# Nanobody designs for a NifU family protein

The target is the SUF system NifU family Fe-S cluster assembly protein from a Hydrogenedentes bacterium.

Target sequence: MADSRNLYEQVILDHNKNPRNYGKPAAADTIIDGLNPLCGDSFKIYVAFQNDVIECLHFEGDGCALSKASASLMTVLLEGKTREAALELEEALAAMLKSSPDTPVDESILGPLAAFSGVREYPTRIKCVMVAWQALAAAFSNRR

Starting nanobody, numbered sequentially along the chain: EVQLVESGGGLVQAGGSLRLSCVASGIIKLIGRLAWYRQPPGNERDWVATIVGSITNYADSVKGRFTVSRDNAKNTLYLQMNSLEPEDTATYYCWDLLYNIWGQGTLVTVSS

Predicted starting complex, target first:
């Protein structure tokens, strides 16, 4: 029987090694900076919309394995989503990371993001997972 | 043990139609960017269509004839192929960006 945890851990490793949607796209509506100076994470996030839907989501930059894998997963999971759906998924990820390590994780909502549940035991690593997500969520919530 | 499985290929006369299906084996859900590619005999693999959420894109050679869609409840990606031409003869593959995996392919042969 395949173990979903093992599958998702392999996905995280792959997204670190082979990041999706990596690099500056041909066009972007918005460029968002994500920075976590404590871990040295520095990303640019490129977003293009078709109406209220994320048509294109790319990133580039440098960071630890967790932050790069998380940013890569973010681009794949949020492409084709509305701003509202993107904020909902960011909120669900943040809530899981803030929960007790003993709290069961809902894989039906989080999918492969559930593999980050082990990070709950390492609070300084939570920022690595969230840096790109929080930058995106702030930009989608902030009209300035 | 994660695999994509295409089905629905076969022999069809020019002008005919086929619907291809792609399902994921195991516990994964087909989410995110999904695509169809095809490899004509003796040629390279060519992009056919992409679907991300409700956004679809098509190669110029298939626009208006092919439709990509998905059924989230059935965890299945589809390619509806209408007005088939002999140059559509190829092995058709589905691809999942999240997992970066390909199916084994399903052969479509269009006779004149």
């Amino acid at each position: 029987m395949a173990d979903s945890r093992n599958l998702y851990e392999q996905v995280i490793l792959d997204h670190n090694k082979n990041p999706r949607n990596y690099g500056k796209p041909a066009a972007a509506d918005t460029i968002i900076d994500g920075l976590n100076p404590l871990c040295g994470d520095s990303f640019k996030i490129y977003v293009a919309f078709q109406n209220d839907v994320i048509e294109c989501l790319h990133f580039e930059g440098d960071g630890c394995a967790l932050s790069k894998a998380s940013a890569s997963l973010m681009t794949v999971l949020l492409e084709g989503k509305t701003r509202e759906a993107a904020l909902e998924l960011e909120e669900a990820l943040a809530a899981m990371l803030k929960s007790s390590p003993d709290t069961p994780v809902d894989e039906s909502i989080l999918g492969p993001l559930a593999a980050f549940s082990g990070v709950r035991e390492y609070p300084t690593r939570i920022k690595c997972v969230m840096v790109a997500w929080q930058a995106l969520a702030a930009a989608f919530s902030n009209r300035r | 043990e994660v695999q994509l499985v295409e089905s629905g290929g076969g022999l069809v006369q020019a002008g005919g139609s086929l619907r291809l299906s792609c399902v994921a084996s195991g516990i994964i859900k087909l989410i995110g960017r999904l695509a169809w590619y095809r490899q004509p005999p003796g040629n390279e693999r060519d992009w056919v269509a992409t679907i991300v959420g409700s956004i679809t894109n098509y190669a110029d050679s298939v626009k208006g004839r092919f439709t990509v869609s998905r059924d989230n409840a059935k965890n299945t990606l589809y390619l509806q192929m209408n007005s088939l031409e002999p140059e559509d003869t190829a092995t058709y593959y589905c691809w999942d960006l999240l997992y970066n995996i390909w199916g084994q392919g399903t052969l479509v042969t269009v006779s004149s």

All structures and binding outcomes here are computed estimates, and none has been measured.

## The surface around the target's Glu79

Is L97K predicted to make a better binder? The binder's Leu97, in CDR3, rests against the target's Arg20 and Val76 and hydrogen-bonds to Arg20 through its backbone. No, the prediction is worse. Lysine keeps these contacts and adds a hydrogen bond to Asn21 and a salt bridge to Glu79, but partly burying a charge beside Val76 may cost more than they repay.

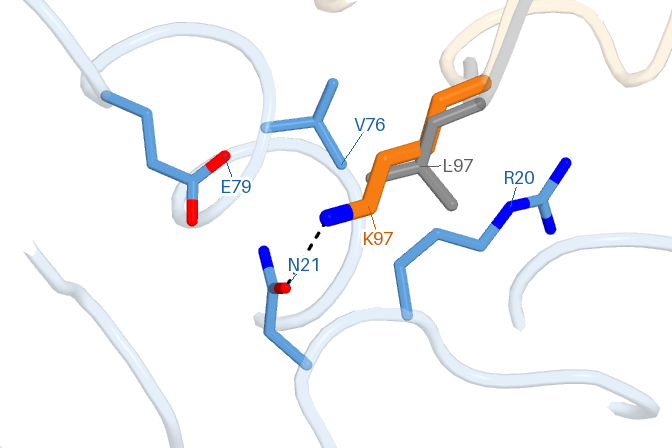
L97K beside Arg20, Asn21, Val76 and Glu79, with the old side chain gray, the new one orange and target residues blue. Only one of the repeated predictions is pictured each time, with dashes for its possible hydrogen bonds; some don't hold up in repeat predictions, and the text doesn't count them.

Does G53T weaken or strengthen the grip, given that Gly53 in CDR2 only grazes the target's Gly80? It is predicted to weaken it. Threonine brushes Glu79, Gly80 and Lys81, while the binder's Ile55 loses contact with the target's Glu55. A branched side chain may shift the loop.

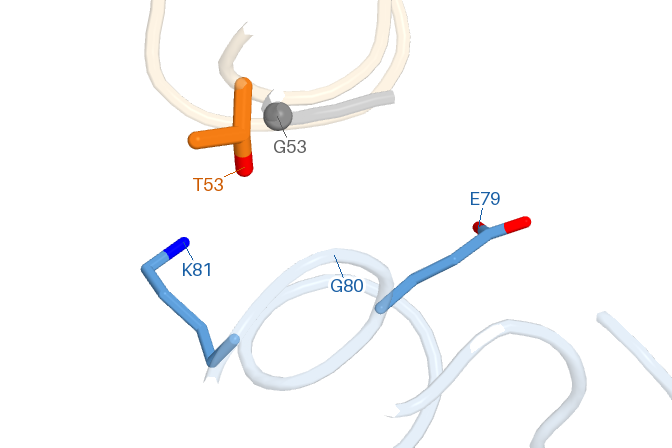
G53T near the target's Glu79, Gly80 and Lys81.

True or false: R33K, replacing the CDR1 arginine that forms a salt bridge with the target's Glu79, would outperform the incumbent, still the starting design. False, it is predicted to fall far behind. Lysine keeps the charge but loses the bridge, only skimming Asn21, Val76 and Glu79. Arginine's reach and broad guanidinium group probably matter.

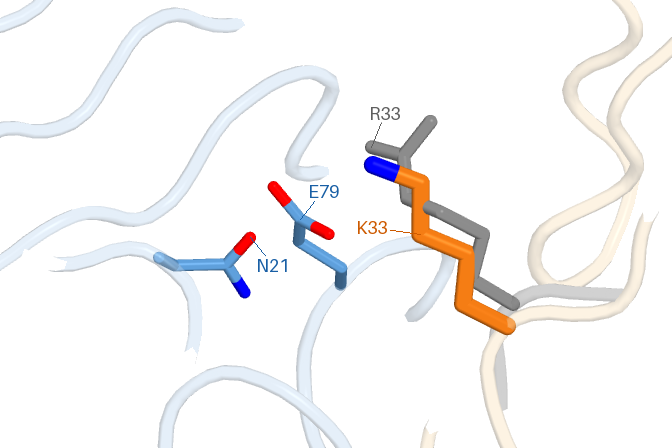
R33K with the target's Asn21 and Glu79.

## Across the three binding loops

What does L34Q do to engagement, when Leu34 in CDR1 has no lasting contact with the target? The predicted engagement is stronger, and this design becomes the incumbent. Gln34 makes no lasting contact either, so the interface does not explain the gain.

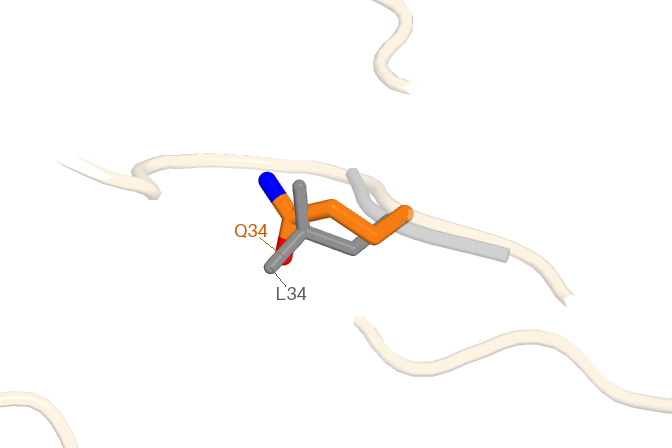
L34Q, with no target residue close enough to draw.

Is I55L+Y99F predicted to be the better binder? The binder's Ile55 lies against the target's Val53 and Glu55, and its Tyr99 against Leu7 and Val11. Yes, it is predicted better, and both edits carry forward. Leu55 keeps the same partners, while Phe99 adds Tyr8. Dropping the hydroxyl may suit this hydrophobic helix face, though neither edit can be credited alone.

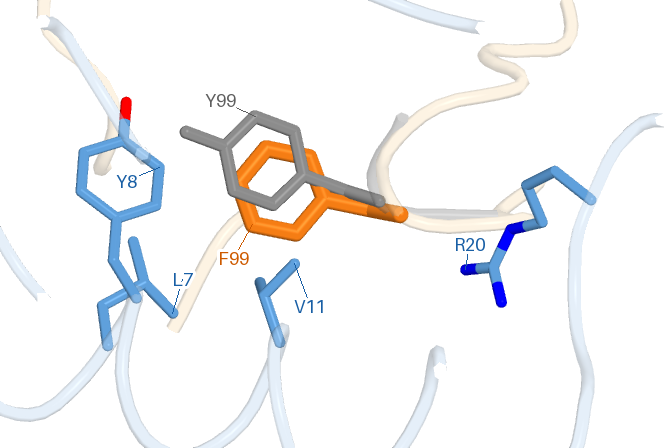
Y99F among the target's Leu7, Tyr8, Val11 and Arg20.

Would R33N loosen or tighten the hold, replacing the arginine paired with the target's Glu79? It is predicted to loosen it greatly, and the binder finds no reliable placement. Asparagine is short and neutral, so the missing salt bridge is the likely cause.

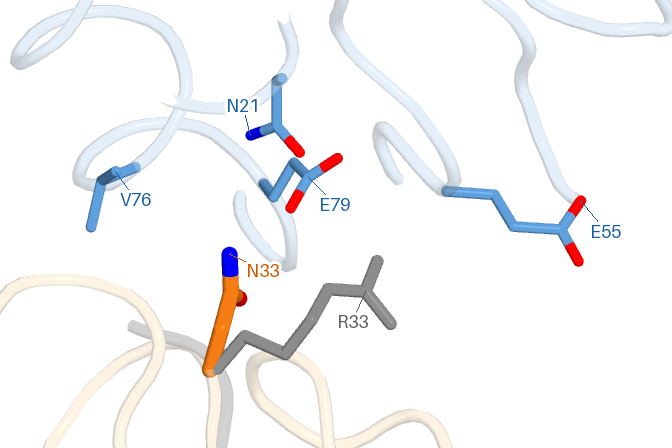
R33N laid onto the earlier design's pose, near the target's Asn21, Glu55, Val76 and Glu79.

True or false: N100W, at a CDR3 position that only brushes the target's Arg20, would beat the incumbent. False, the prediction is far worse, with a binding arrangement too uncertain to read. The bulky indole may crowd Arg20 or distort CDR3.

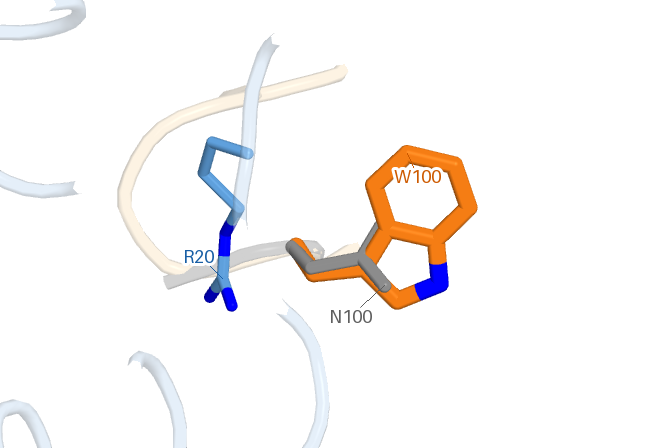
N100W laid onto the earlier design's pose, beside the target's Arg20.

What follows from I28P, where Ile28 in CDR1 makes no sustained contact? Engagement is predicted to strengthen, giving a new incumbent. Proline just grazes the target's Ser4 and Tyr8. Such light contact explains little, but the ring may steady the loop in a useful shape.

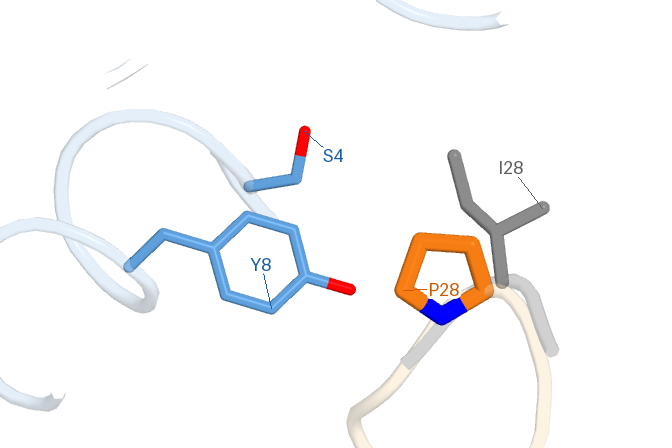
I28P near the target's Ser4 and Tyr8.

## The target's Glu55, Arg20 and their neighbors

Is R33Y+L55Y expected to bind better? The binder's Arg33 now hydrogen-bonds to the backbone of the target's Glu55 as well as pairing with Glu79, and its Leu55 touches Val53 and Glu55. No, it is predicted far worse, with no dependable pose. Losing arginine could suffice, judging by the earlier edits there, so Tyr55's effect is unknown.

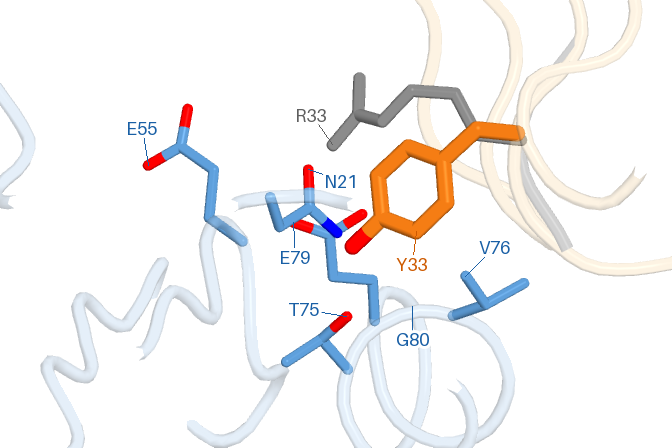
R33Y laid onto the earlier design's pose, near target residues including Asn21, Glu55, Val76 and Glu79.

Does L97W weaken or strengthen binding, replacing the leucine nestled against the target's Arg20 and Val76? The prediction is a large weakening. Tryptophan keeps those contacts, but CDR1 shifts: the binder's Pro28 settles against Tyr8, Lys29 bonds to the Ser108 backbone, and Arg33 loses its bond to Glu55. The large ring may force the binder to sit differently.

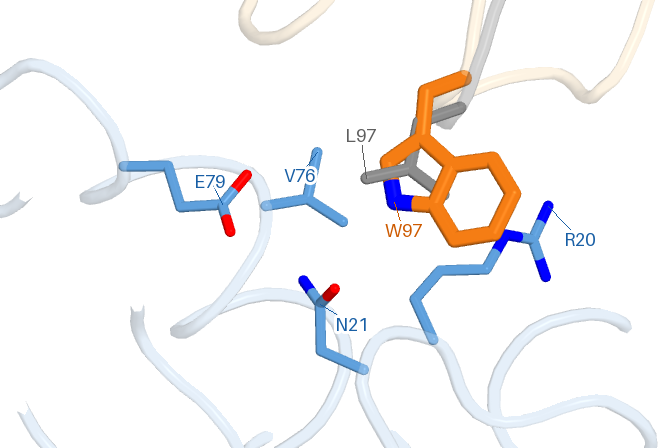
L97W with the target's Arg20, Asn21, Val76 and Glu79.

True or false: G53S+L97E would outperform the incumbent, whose Gly53 skims the target's Gly80 and whose Leu97 meets Arg20 and Val76. False, it is predicted to underperform. Ser53 sits against Gly80, and Glu97 keeps leucine's contacts and bonds to Asn21, but brings its negative charge close to the target's Glu79. Repulsion is plausible, although the serine may also contribute.

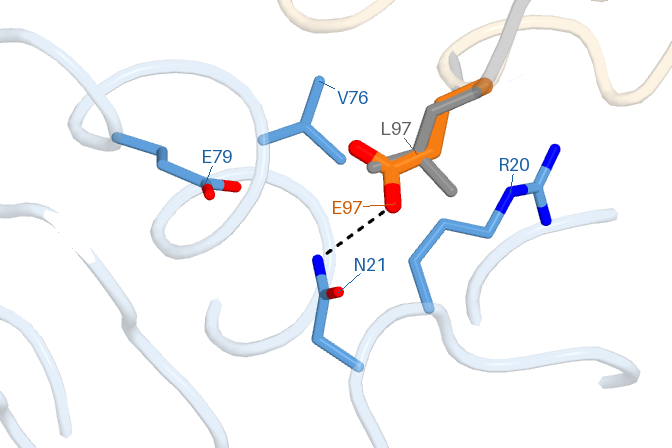
L97E near the target's Arg20, Asn21, Val76 and Glu79.

How does L97I affect engagement at that same site between the target's Arg20 and Val76? Essentially no change is predicted, and leucine stays. Isoleucine reproduces its contacts, suggesting that the site favors a medium-sized aliphatic group. The binder's Arg33 trades its Glu55 bond for one to Asn21, so the Glu55 bond looks replaceable.

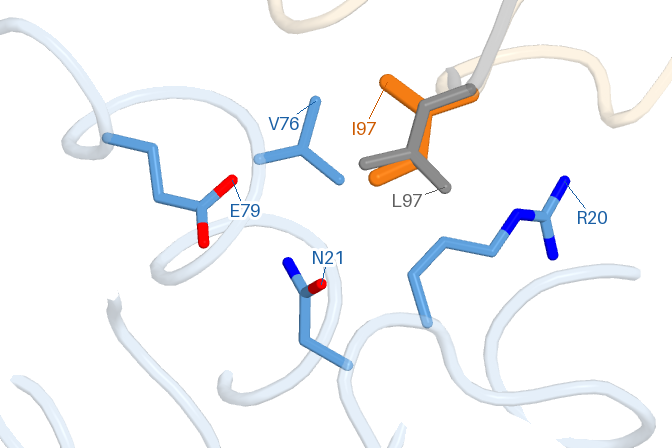
L97I with the target's Arg20, Asn21, Val76 and Glu79.

## The target's helices and adjoining loops

Is R33K+L98E predicted to improve binding? The binder's Arg33 holds the target's Glu79 and Glu55, while its Leu98 touches Val11 and Val76 and makes backbone hydrogen bonds to His15 and Arg20. No, it is predicted far worse, and no trustworthy complex emerges. Glutamate seems ill suited to this hydrophobic spot, but R33K was already very damaging alone.

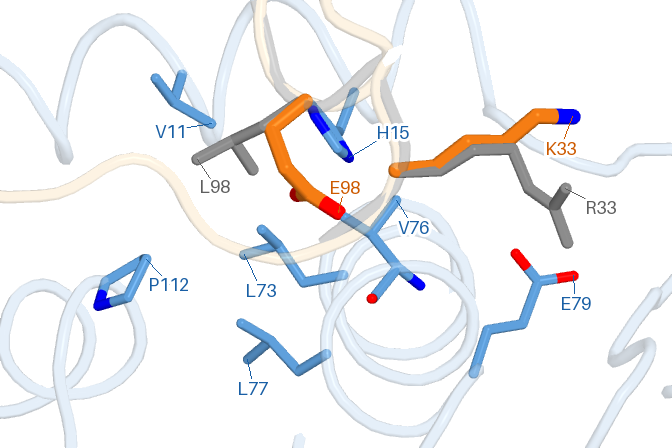
L98E and R33K laid onto the earlier design's pose, near target residues including Val11, His15, Val76 and Glu79.

Would V52F+L97F slacken or firm up the grip? The binder's Val52 leans on the target's Glu79, and Leu97 on Arg20 and Val76. It is predicted to slacken it greatly. Phe52 adds contact with Glu55 and Phe97 with Asn21, while Arg33 loses its Glu55 bond. The tryptophan result makes bulk at 97 a suspect, but the edits are not separated.

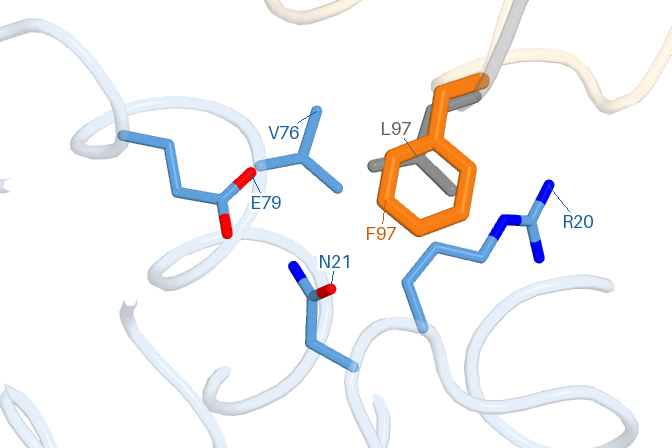
L97F beside the target's Arg20, Asn21, Val76 and Glu79.

True or false: R33L+L55V would surpass the incumbent, whose Arg33 binds the target's Glu79 and Glu55 and whose Leu55 covers Val53 and Glu55. False, it is predicted to do far worse, without a credible docking position. Leucine cannot form the salt bridge, which probably masks whatever the smaller valine does.

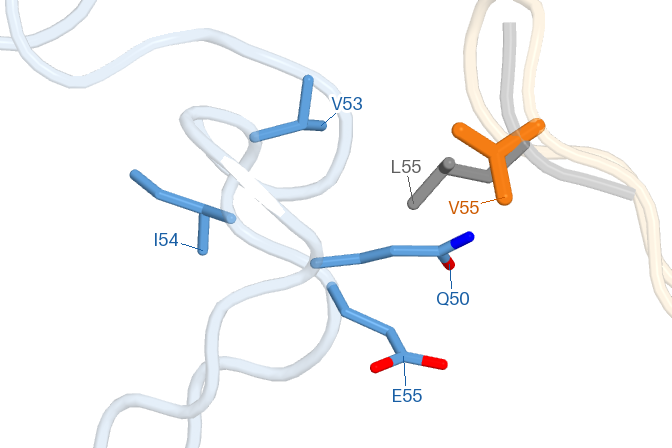
L55V laid onto the earlier design's pose, near the target's Gln50, Val53, Ile54 and Glu55.

What does G26I+L97D mean for engagement? The binder's Gly26 lightly touches the target's Leu7, and Leu97 contacts Arg20 and Val76. Far weaker engagement is predicted. Asp97 gains a salt bridge to Arg20 but leaves Val76, and Ile26 meets Leu7 while the binder's Ile27 and Phe99 lose it. Either loss of hydrophobic contact could be responsible.

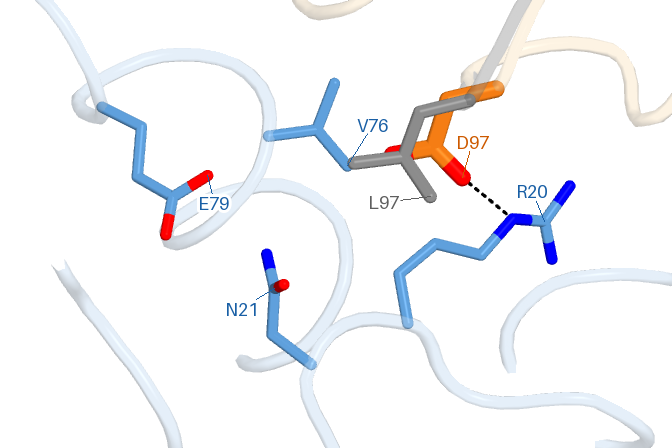
L97D with the target's Arg20, Asn21, Val76 and Glu79.

Is V52Y, replacing the CDR2 valine against the target's Glu79, predicted to bind better? No, it is predicted comparable, and valine stays. Tyrosine keeps Glu79, reaches Gly80 and bonds to the Glu55 backbone, and the binder's Ser54 gains a backbone bond with Gly80. Arg33 loses its Glu55 bond, so the changes may cancel.

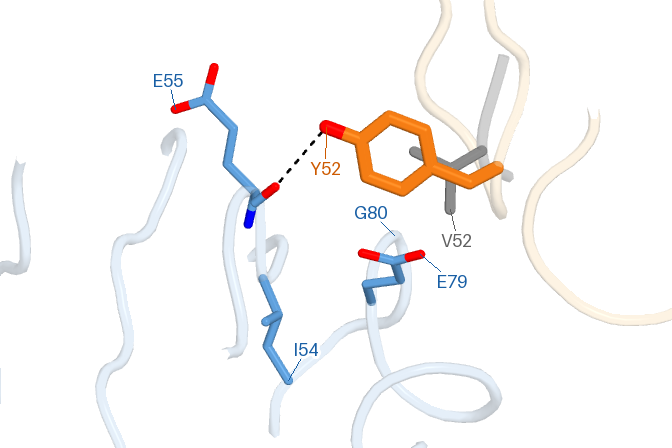
V52Y near the target's Ile54, Glu55, Glu79 and Gly80.

## The whole interface

The best design combines I28P+L34Q+I55L+Y99F. It is predicted to bind far better than the start, with a confidently modelled interface.

Final sequence: EVQLVESGGGLVQAGGSLRLSCVASGIPKLIGRQAWYRQPPGNERDWVATIVGSLTNYADSVKGRFTVSRDNAKNTLYLQMNSLEPEDTATYYCWDLLFNIWGQGTLVTVSS

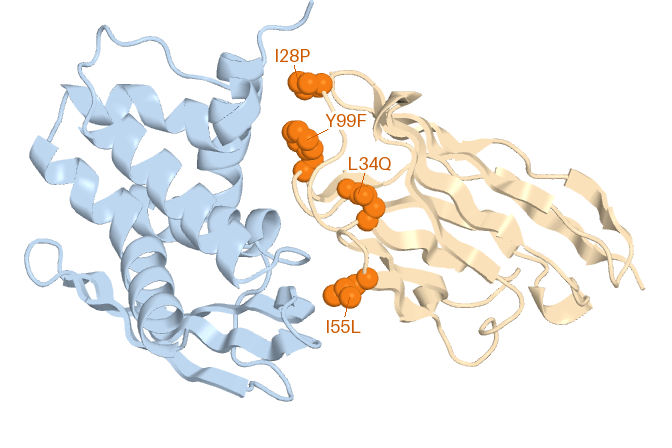
The final complex, with the target pale blue, the binder pale orange and side chains that differ from the start as orange spheres.

What does this target want from a binder? The predictions favor arginine at 33, paired with the target's Glu79; every design replacing it fares far worse. They favor leucine or isoleucine at 97, against Arg20 and Val76, with the CDR3 backbone bonding to His15 and Arg20.

Hydrophobic side chains complete the modelled interface. The binder's Leu98 covers Val11 and Val76, Phe99 joins Val2 and Ile27 around Leu7, Ile31 meets Pro112, and Leu55 lies on Val53 and Glu55. Proline at 28 and glutamine at 34 are favored despite little or no contact, and position 52 accepts valine or tyrosine.

The predictions argue against charged or aromatic residues at 97, threonine at 53 and tryptophan at 100. Even a new salt bridge can accompany weaker predicted binding here, so added contacts alone are a poor guide.